Engineer: What surface does this nanobody cover on Skp, the periplasmic chaperone for outer membrane proteins from an unclassified Hydrogenobaculum?

Target sequence: MKNLKKMLKASALAVGLLSVLSASSYAGGFACVDTQEVMQKSTFAESLGKSLNDKVSEIRQKLKSYETELQNLQKEIESKAISKQAKKQKIKEYEDLRLKALEYQQDAQKELQAMQEKAGKEFTEALKNAVTSYAKSHNLEGVFDCNQMLYTGNLDITPSIIKTIDSAHK

Starting nanobody: QVQLQESGGGLVQAGGSLRLSCAASGSTFGINAMGWYRQAPGKQRELVAVISGRKTKYADSVKGRFTISRDNAKNTVYLQMDSLRPEDTAVYYCNAKILFADGLEYWGQGTQVTVSS

Predicted structure:
Amino acid sequence: MKNLKKMLKASALAVGLLSVLSASSYAGGFACVDTQEVMQKSTFAESLGKSLNDKVSEIRQKLKSYETELQNLQKEIESKAISKQAKKQKIKEYEDLRLKALEYQQDAQKELQAMQEKAGKEFTEALKNAVTSYAKSHNLEGVFDCNQMLYTGNLDITPSIIKTIDSAHK
Amino acid sequence: QVQLQESGGGLVQAGGSLRLSCAASGSTFGINAMGWYRQAPGKQRELVAVISGRKTKYADSVKGRFTISRDNAKNTVYLQMDSLRPEDTAVYYCNAKILFADGLEYWGQGTQVTVSS
């Protein structure tokens, strides 16, 4: 009777401790995000892209304006109704305008590149923060790009990450 | 500026396989679609395959033989070309299109693929 009671107490404590430790050691899951889909569908990503789009349109219009002016000067230079002195002045104007257009194009390209780099850094930071926040609140051990998975099943959290990003960046 | 670097072209026998790679570097924000075009001598450049997110599109002439894939972490697109035919001989160009800037796209320098009969 004494030995059986001691064995029962020891077994119950050992089983209870092992059962609690086993349950508490259950690992969290994994998820994936399609980062291209986030960029395509996020209103925050769209807002970052708006300044880029407006800048490209501005540059395209200015370059078209230069092209039109250069074409008009070329037509005047080729006109048989123009004196030799007027032709020489128009050639100078053409050369000066061509150099100005080249300088504008070079400066515009540098500015556009800087804007793209800034938008990329902001998007990457927003994505990283949203994924980290989501993963912590759902006890995830890791998040992959969905494109690197052969099968995603119910692991795709792309819609939730889009919502998280857009809520954080009205 | 996005810079596109192709690799993996070369000479191969008909029925053989090649894998092309194209890595994008520089200011890569906004790259929406990446793909492959090809141009045979005396012909116009034509679409081979494009990938946008997880959606793919192929020219009819390459369906079932070519597979496009993308590694977003490396900004790299791949073209696995199987069952190659002499008519696949061309310069293959990598292309990237920017989502937010209408008409803004970038091209690689091209890689030669030659399929001997």

Analyst: A mostly helical one, numbered sequentially along each chain rather than by an antibody scheme. The nanobody's Phe29 lies among the target's Leu48, Leu52, Ala119, Gly120 and Phe123. Its CDR3 runs from the target's Met39 and Gln40 to Arg60, and its Arg54 meets the target's Asp34, Glu37 and Asp156. All structures and binding changes here are computed predictions, not measurements.

Engineer: The starting design is our template. What happens in the first step, I31V with L99P?

Analyst: Predicted binding is reduced. In the template, Ile31's backbone hydrogen-bonds to the target's Gln36, and Leu99 rests on Met39 and Gln40. The variant has no reliable pose. Proline may distort CDR3, but either mutation could be responsible.

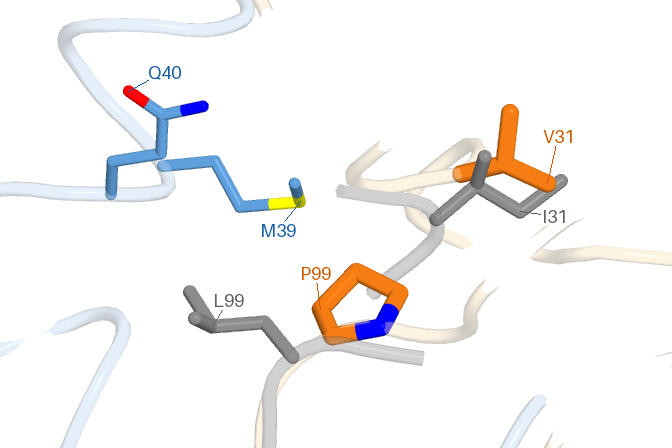
L99P and I31V laid onto the template's pose near Met39 and Gln40, with old side chains gray, new ones orange and target residues blue. Here and below, any dashes link polar atoms that lie close in one sampled model; the description keeps to bonds found in a majority of the models.

Engineer: What about N32G with L104M?

Analyst: They improve predicted binding and enter the template. In CDR1, Gly32 gives up asparagine's hydrogen bond to the target's Gln40 and only grazes Gln36. In CDR3, Met104 settles against Val56, which leucine hardly reached. The nanobody's Arg70 also gains a backbone hydrogen bond to Asn147. Extra room or better packing could help, but neither mutation can be credited alone.

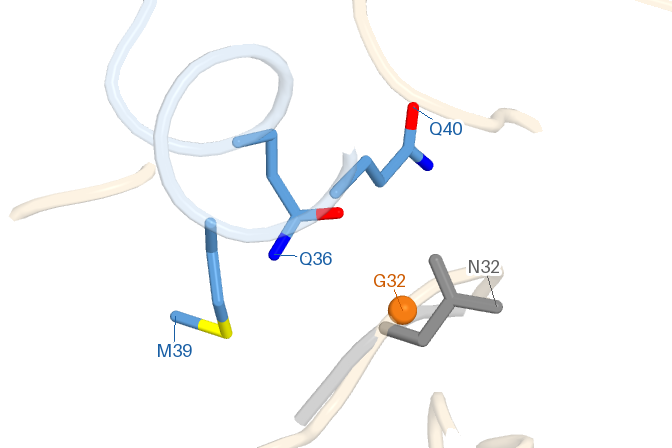
N32G beside the target's Gln36, Met39 and Gln40.

Engineer: And L99H with A101V, both in CDR3?

Analyst: Predicted binding is greatly improved, and both carry forward. His99 keeps leucine's contacts with the target's Met39 and Gln40 and adds a hydrogen bond to the Gln40 backbone. Val101 presses against Asn53 and Val56, where alanine only brushed Asn53. The pair plausibly adds both a polar anchor and a snugger fit.

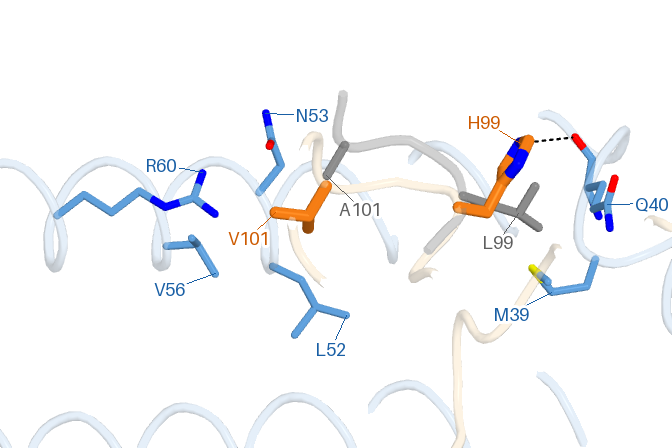
L99H and A101V with the target's Met39, Gln40, Asn53 and Val56.

Engineer: How do R54N and M104D fare?

Analyst: Predicted binding is sharply reduced, and no dependable pose emerges. A neutral asparagine cannot replace Arg54's salt bridges from CDR2 to the target's Asp34, Glu37 and Asp156. Aspartate also brings charge to a position near the hydrophobic Val56 and Leu112. Either could be costly.

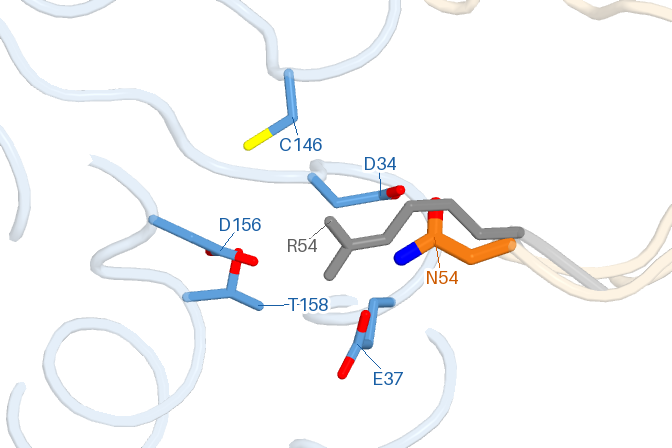
R54N laid onto the template's pose near the target's Asp34, Glu37 and Asp156.

Engineer: What comes of F29W with S52G?

Analyst: Predicted binding is essentially unchanged, so the template stays. Trp29 fills much the same hydrophobic site, trading the target's Leu52 for Met39 and Gly49, with a backbone hydrogen bond to Gln116. Gly52 loses serine's hydrogen bond to Gln40. The site seems to accept a larger ring, though a gain and a loss might cancel.

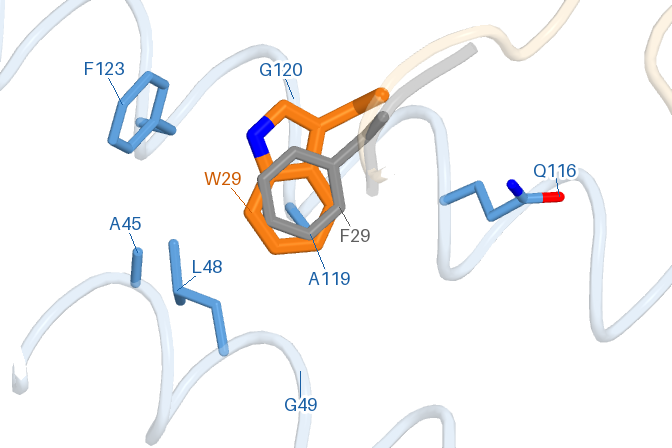
F29W among the target's Leu48, Gly49, Ala119, Gly120 and Phe123.

Engineer: And H99S alone?

Analyst: It reduces predicted binding. Serine scarcely reaches the target's Met39, losing histidine's packing and its hydrogen bond to Gln40. It is probably too short for this spot.

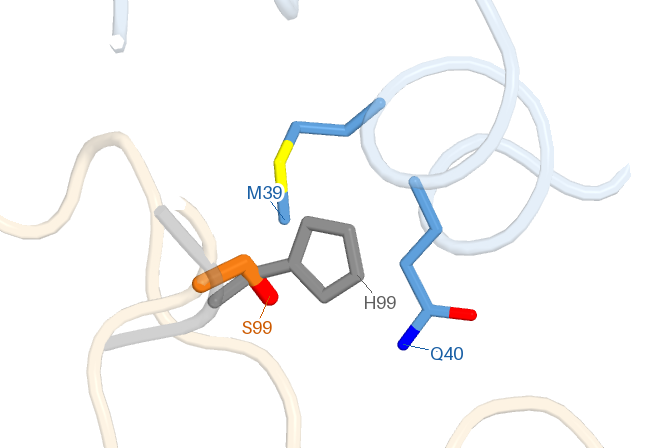
H99S next to the target's Met39 and Gln40.

Engineer: What does F29L with H99V do?

Analyst: Predicted binding is heavily reduced, with no trustworthy pose. Leucine removes the aromatic ring from the site around the target's Phe123, and valine cannot make histidine's side-chain hydrogen bond. Both contacts may suffer, but their shares are unknown.

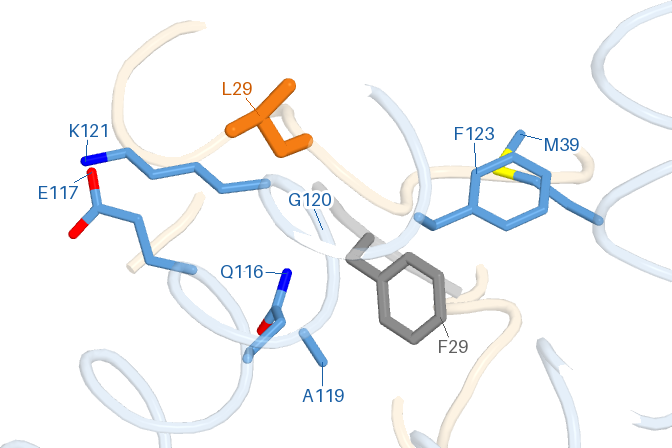
F29L with the target's Met39, Ala119, Gly120 and Phe123.

Engineer: Next, H99K with D102A?

Analyst: This leaves predicted binding about the same, and neither is kept. Lys99 retains only the packing on the target's Gln40, while the nanobody's Met104 gains contact with Leu112. Ala102 preserves the hydrogen bond to Arg60, which comes from the nanobody's backbone and so needs no aspartate.

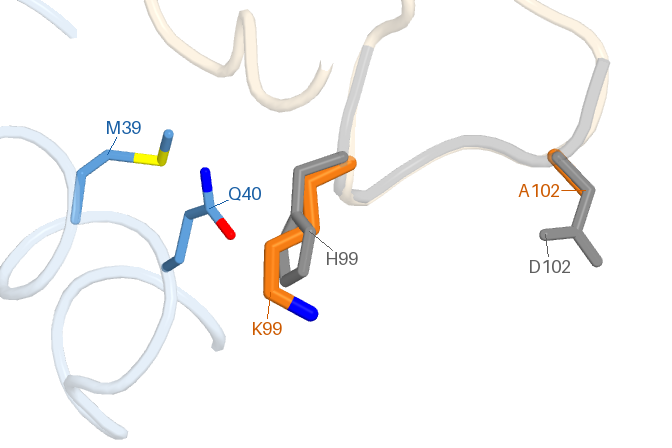
H99K and D102A, with the target's Met39 and Gln40.

Engineer: What about I98N in CDR3?

Analyst: Predicted binding is improved, and Asn98 joins the template. Both isoleucine and asparagine merely skim the target's Gln116, so the contacts don't explain the gain.

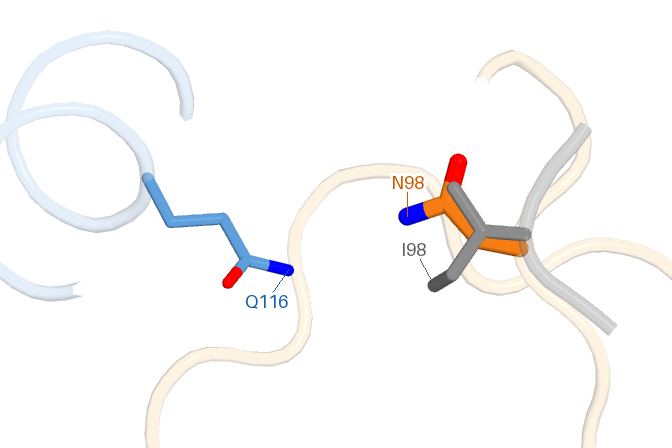
I98N near the target's Gln116.

Engineer: How does G32L turn out?

Analyst: With leucine, predicted binding is reduced. It lies against the target's Gln36, Met39 and Gln40, which glycine only grazed. New hydrogen bonds form elsewhere, but the nanobody's Ser52 loses its bond to Gln40, and packing is lost from Arg70 to Gln36 and from His99 to Met39. The added bulk seems to displace its neighbors.

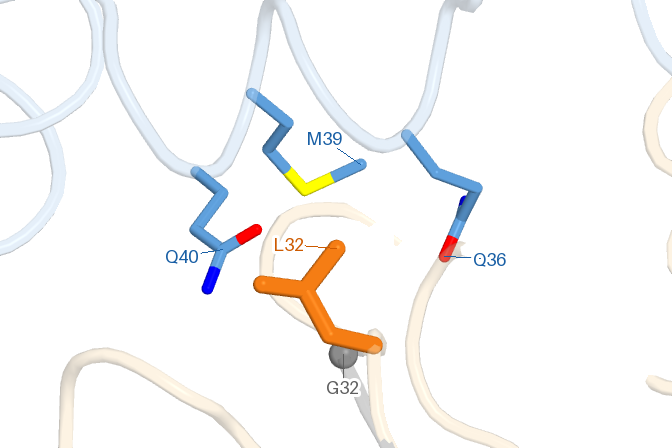
G32L against the target's Gln36, Met39 and Gln40.

Engineer: And S27N with F100R?

Analyst: Predicted binding is strongly reduced. In CDR1, Asn27 swaps a backbone hydrogen bond to the target's Gln116 for a bond to Gln113's backbone. Phe100 lay across Met39, Ala45, Glu46 and Gly49. Arginine instead hydrogen-bonds to the backbone of Met39, Gln40 and Ser42, while His99 loses its Met39 packing and Gln40 bond. The new polar contacts may poorly replace a flat ring, though Asn27 could contribute.

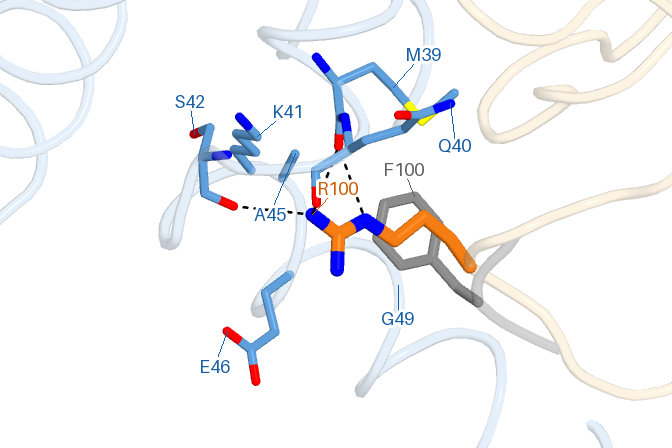
F100R with the target's Met39, Gln40, Ser42, Ala45 and Glu46.

Engineer: What happens with G32Q?

Analyst: Glutamine reduces predicted binding. It leans on the target's Gln40, but the nanobody's Ser52 and His99 both lose their hydrogen bonds there, and His99 leaves Met39. Since polar and hydrophobic side chains cause similar losses, crowding is the likely problem.

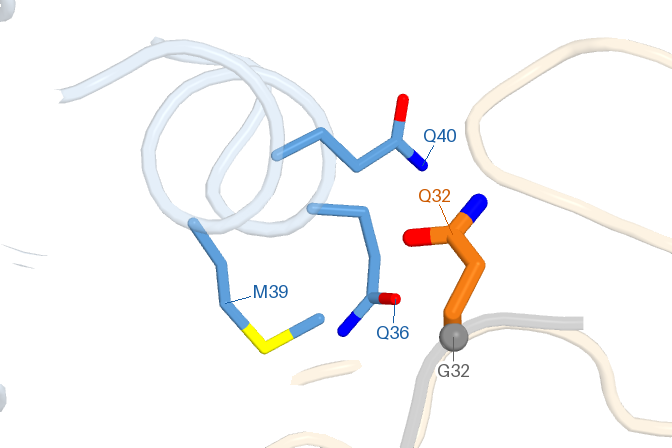
G32Q beside the target's Gln36, Met39 and Gln40.

Engineer: And S27L?

Analyst: Predicted binding is effectively unchanged, and Ser27 stays. Leucine loses the backbone hydrogen bond to the target's Gln116 but spreads over Gln113, Gln116 and Glu117. The nanobody's Asp102 gains a backbone bond to Asn53. These exchanges appear to balance.

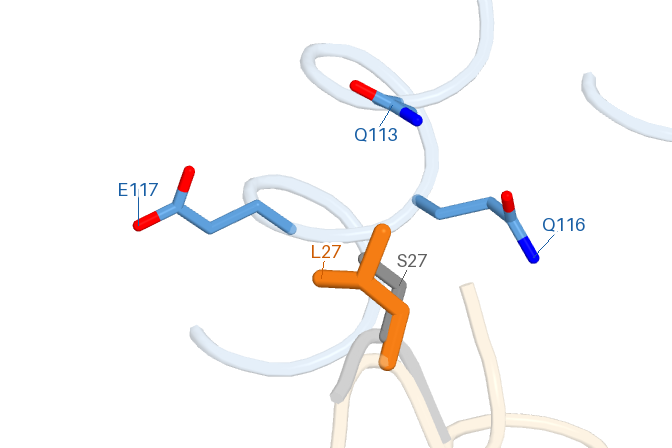
S27L along the target's Gln113, Gln116 and Glu117.

Engineer: What about G53P with V101L?

Analyst: Together they reduce predicted binding. Pro53 adds packing on the target's Gln36, Glu37 and Gln40, but its CDR2 neighbors suffer: Ser52 loses its bond to Gln40, and Arg54 its salt bridge to Asp34. Leu101 keeps the target's Leu52 and Asn53 but misses Val56. A stiffer CDR2 or a poorer CDR3 fit could explain it.

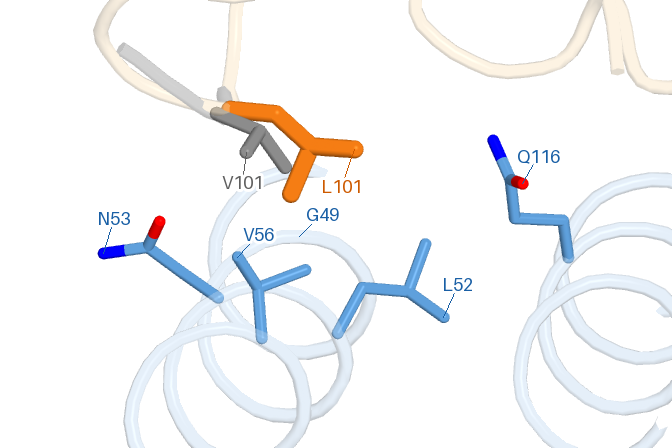
V101L near the target's Leu52, Asn53 and Val56.

Engineer: How does G103D fare in CDR3?

Analyst: Predicted binding is about level, so it isn't adopted. Asp103 makes a backbone hydrogen bond to the target's Arg60, which glycine hardly touched, and Asp102 gains one to Asn53. Despite the opposite charges, no salt bridge appears.

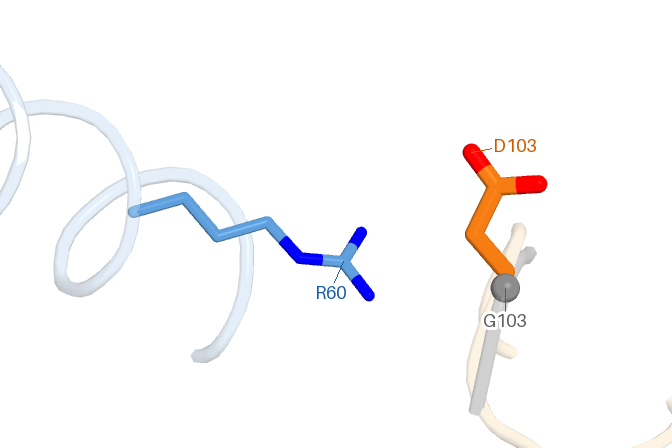
G103D next to the target's Arg60.

Engineer: And S27T with G30F?

Analyst: Predicted binding is reduced. Thr27 still touches the target's Gln116 but loses the hydrogen bond. Phe30 also rests on Gln116, whereas glycine sat lightly by Met39. The nanobody's Phe29 shifts from Leu52 toward Met39, and His99 loses its bond to Gln40, suggesting that the pair unsettles CDR1.

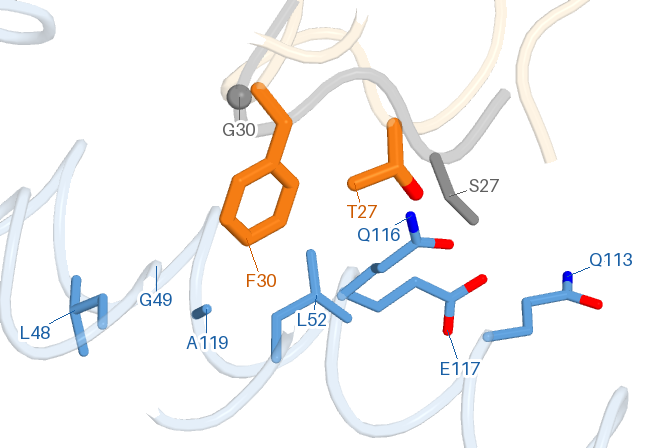
S27T and G30F, with the target's Leu52, Gln113, Gln116 and Glu117.

Engineer: What if S27T comes with F100L?

Analyst: That pair also reduces predicted binding. Thr27 moves from the target's Gln116 to Gln113 and Glu117. Leu100 keeps Met39, Ala45 and Gly49 but loses Glu46, although it and Asp102 gain backbone bonds to Asn53. Leucine may cover the helix less well, but threonine, never tried alone, could be responsible.

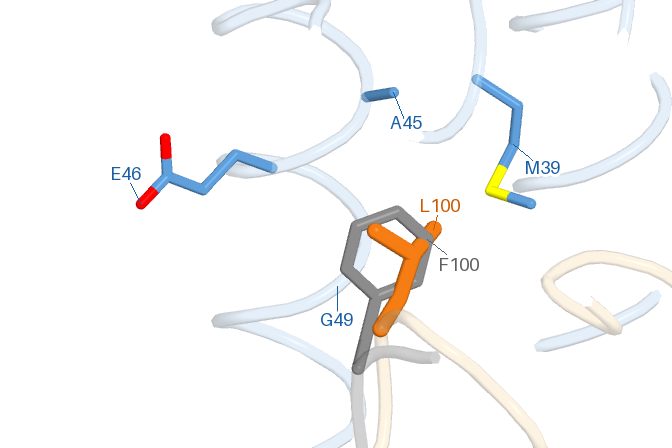
F100L over the target's Met39, Ala45, Glu46 and Gly49.

Engineer: And S52D?

Analyst: Predicted binding is virtually unchanged, and serine remains. Aspartate keeps the hydrogen bond to the target's Gln40. The nanobody's His99 loses its own, so that bond alone seems dispensable here.

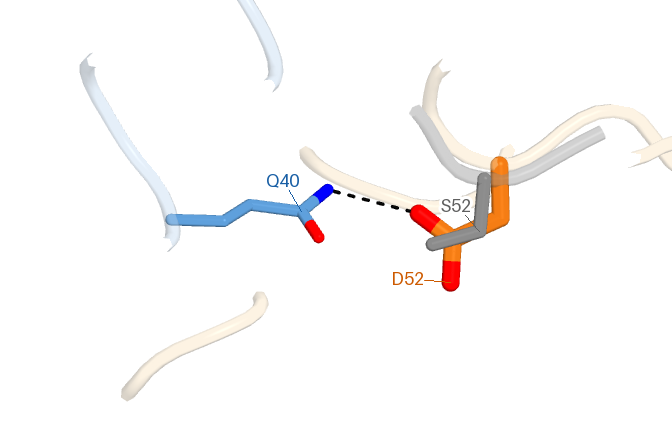
S52D beside the target's Gln40.

Engineer: Which design is best overall?

Analyst: The template carrying N32G, I98N, L99H, A101V and L104M. Its modelled interface is confident, and predicted binding is greatly improved over the start.

Final nanobody: QVQLQESGGGLVQAGGSLRLSCAASGSTFGIGAMGWYRQAPGKQRELVAVISGRKTKYADSVKGRFTISRDNAKNTVYLQMDSLRPEDTAVYYCNAKNHFVDGMEYWGQGTQVTVSS

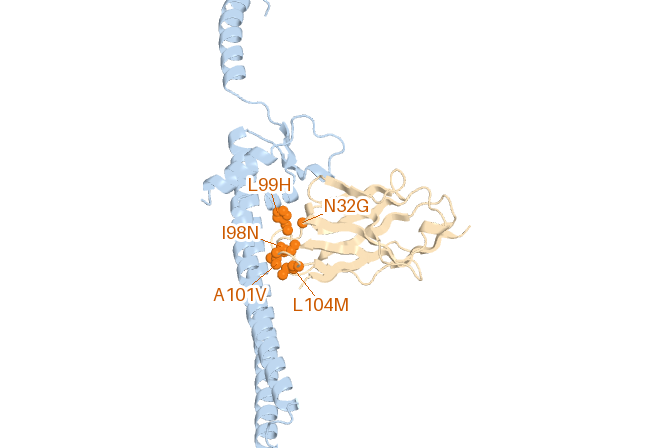
The final complex, with the target pale blue, the nanobody pale orange and side chains that differ from the start as orange spheres.

Engineer: What does this target want from a binder?

Analyst: The predictions favor an aromatic ring at nanobody position 29, in the target's hydrophobic site around Leu48 and Phe123, and Phe100 across Ala45 and Gly49. They favor Arg54 at the acidic cluster and compact Val101 against Val56, though the evidence for these four comes from paired mutations. Position 99 seems to need enough reach to pack on Gln40, as histidine has. Asparagine is preferred to isoleucine at 98, and framework residues Arg70 and Asn72 support the interface around the target's Gln36, Asp145 and Asn147.

Positions 27, 52, 102 and 103 tolerate some change. The predictions argue against bulk at 32 and serine at 99 and, less directly, against proline at 53 or 99, phenylalanine at 30 and aspartate at 104. Around the target's Met39 and Gln40, they favor leaving room for existing contacts over crowding in new ones.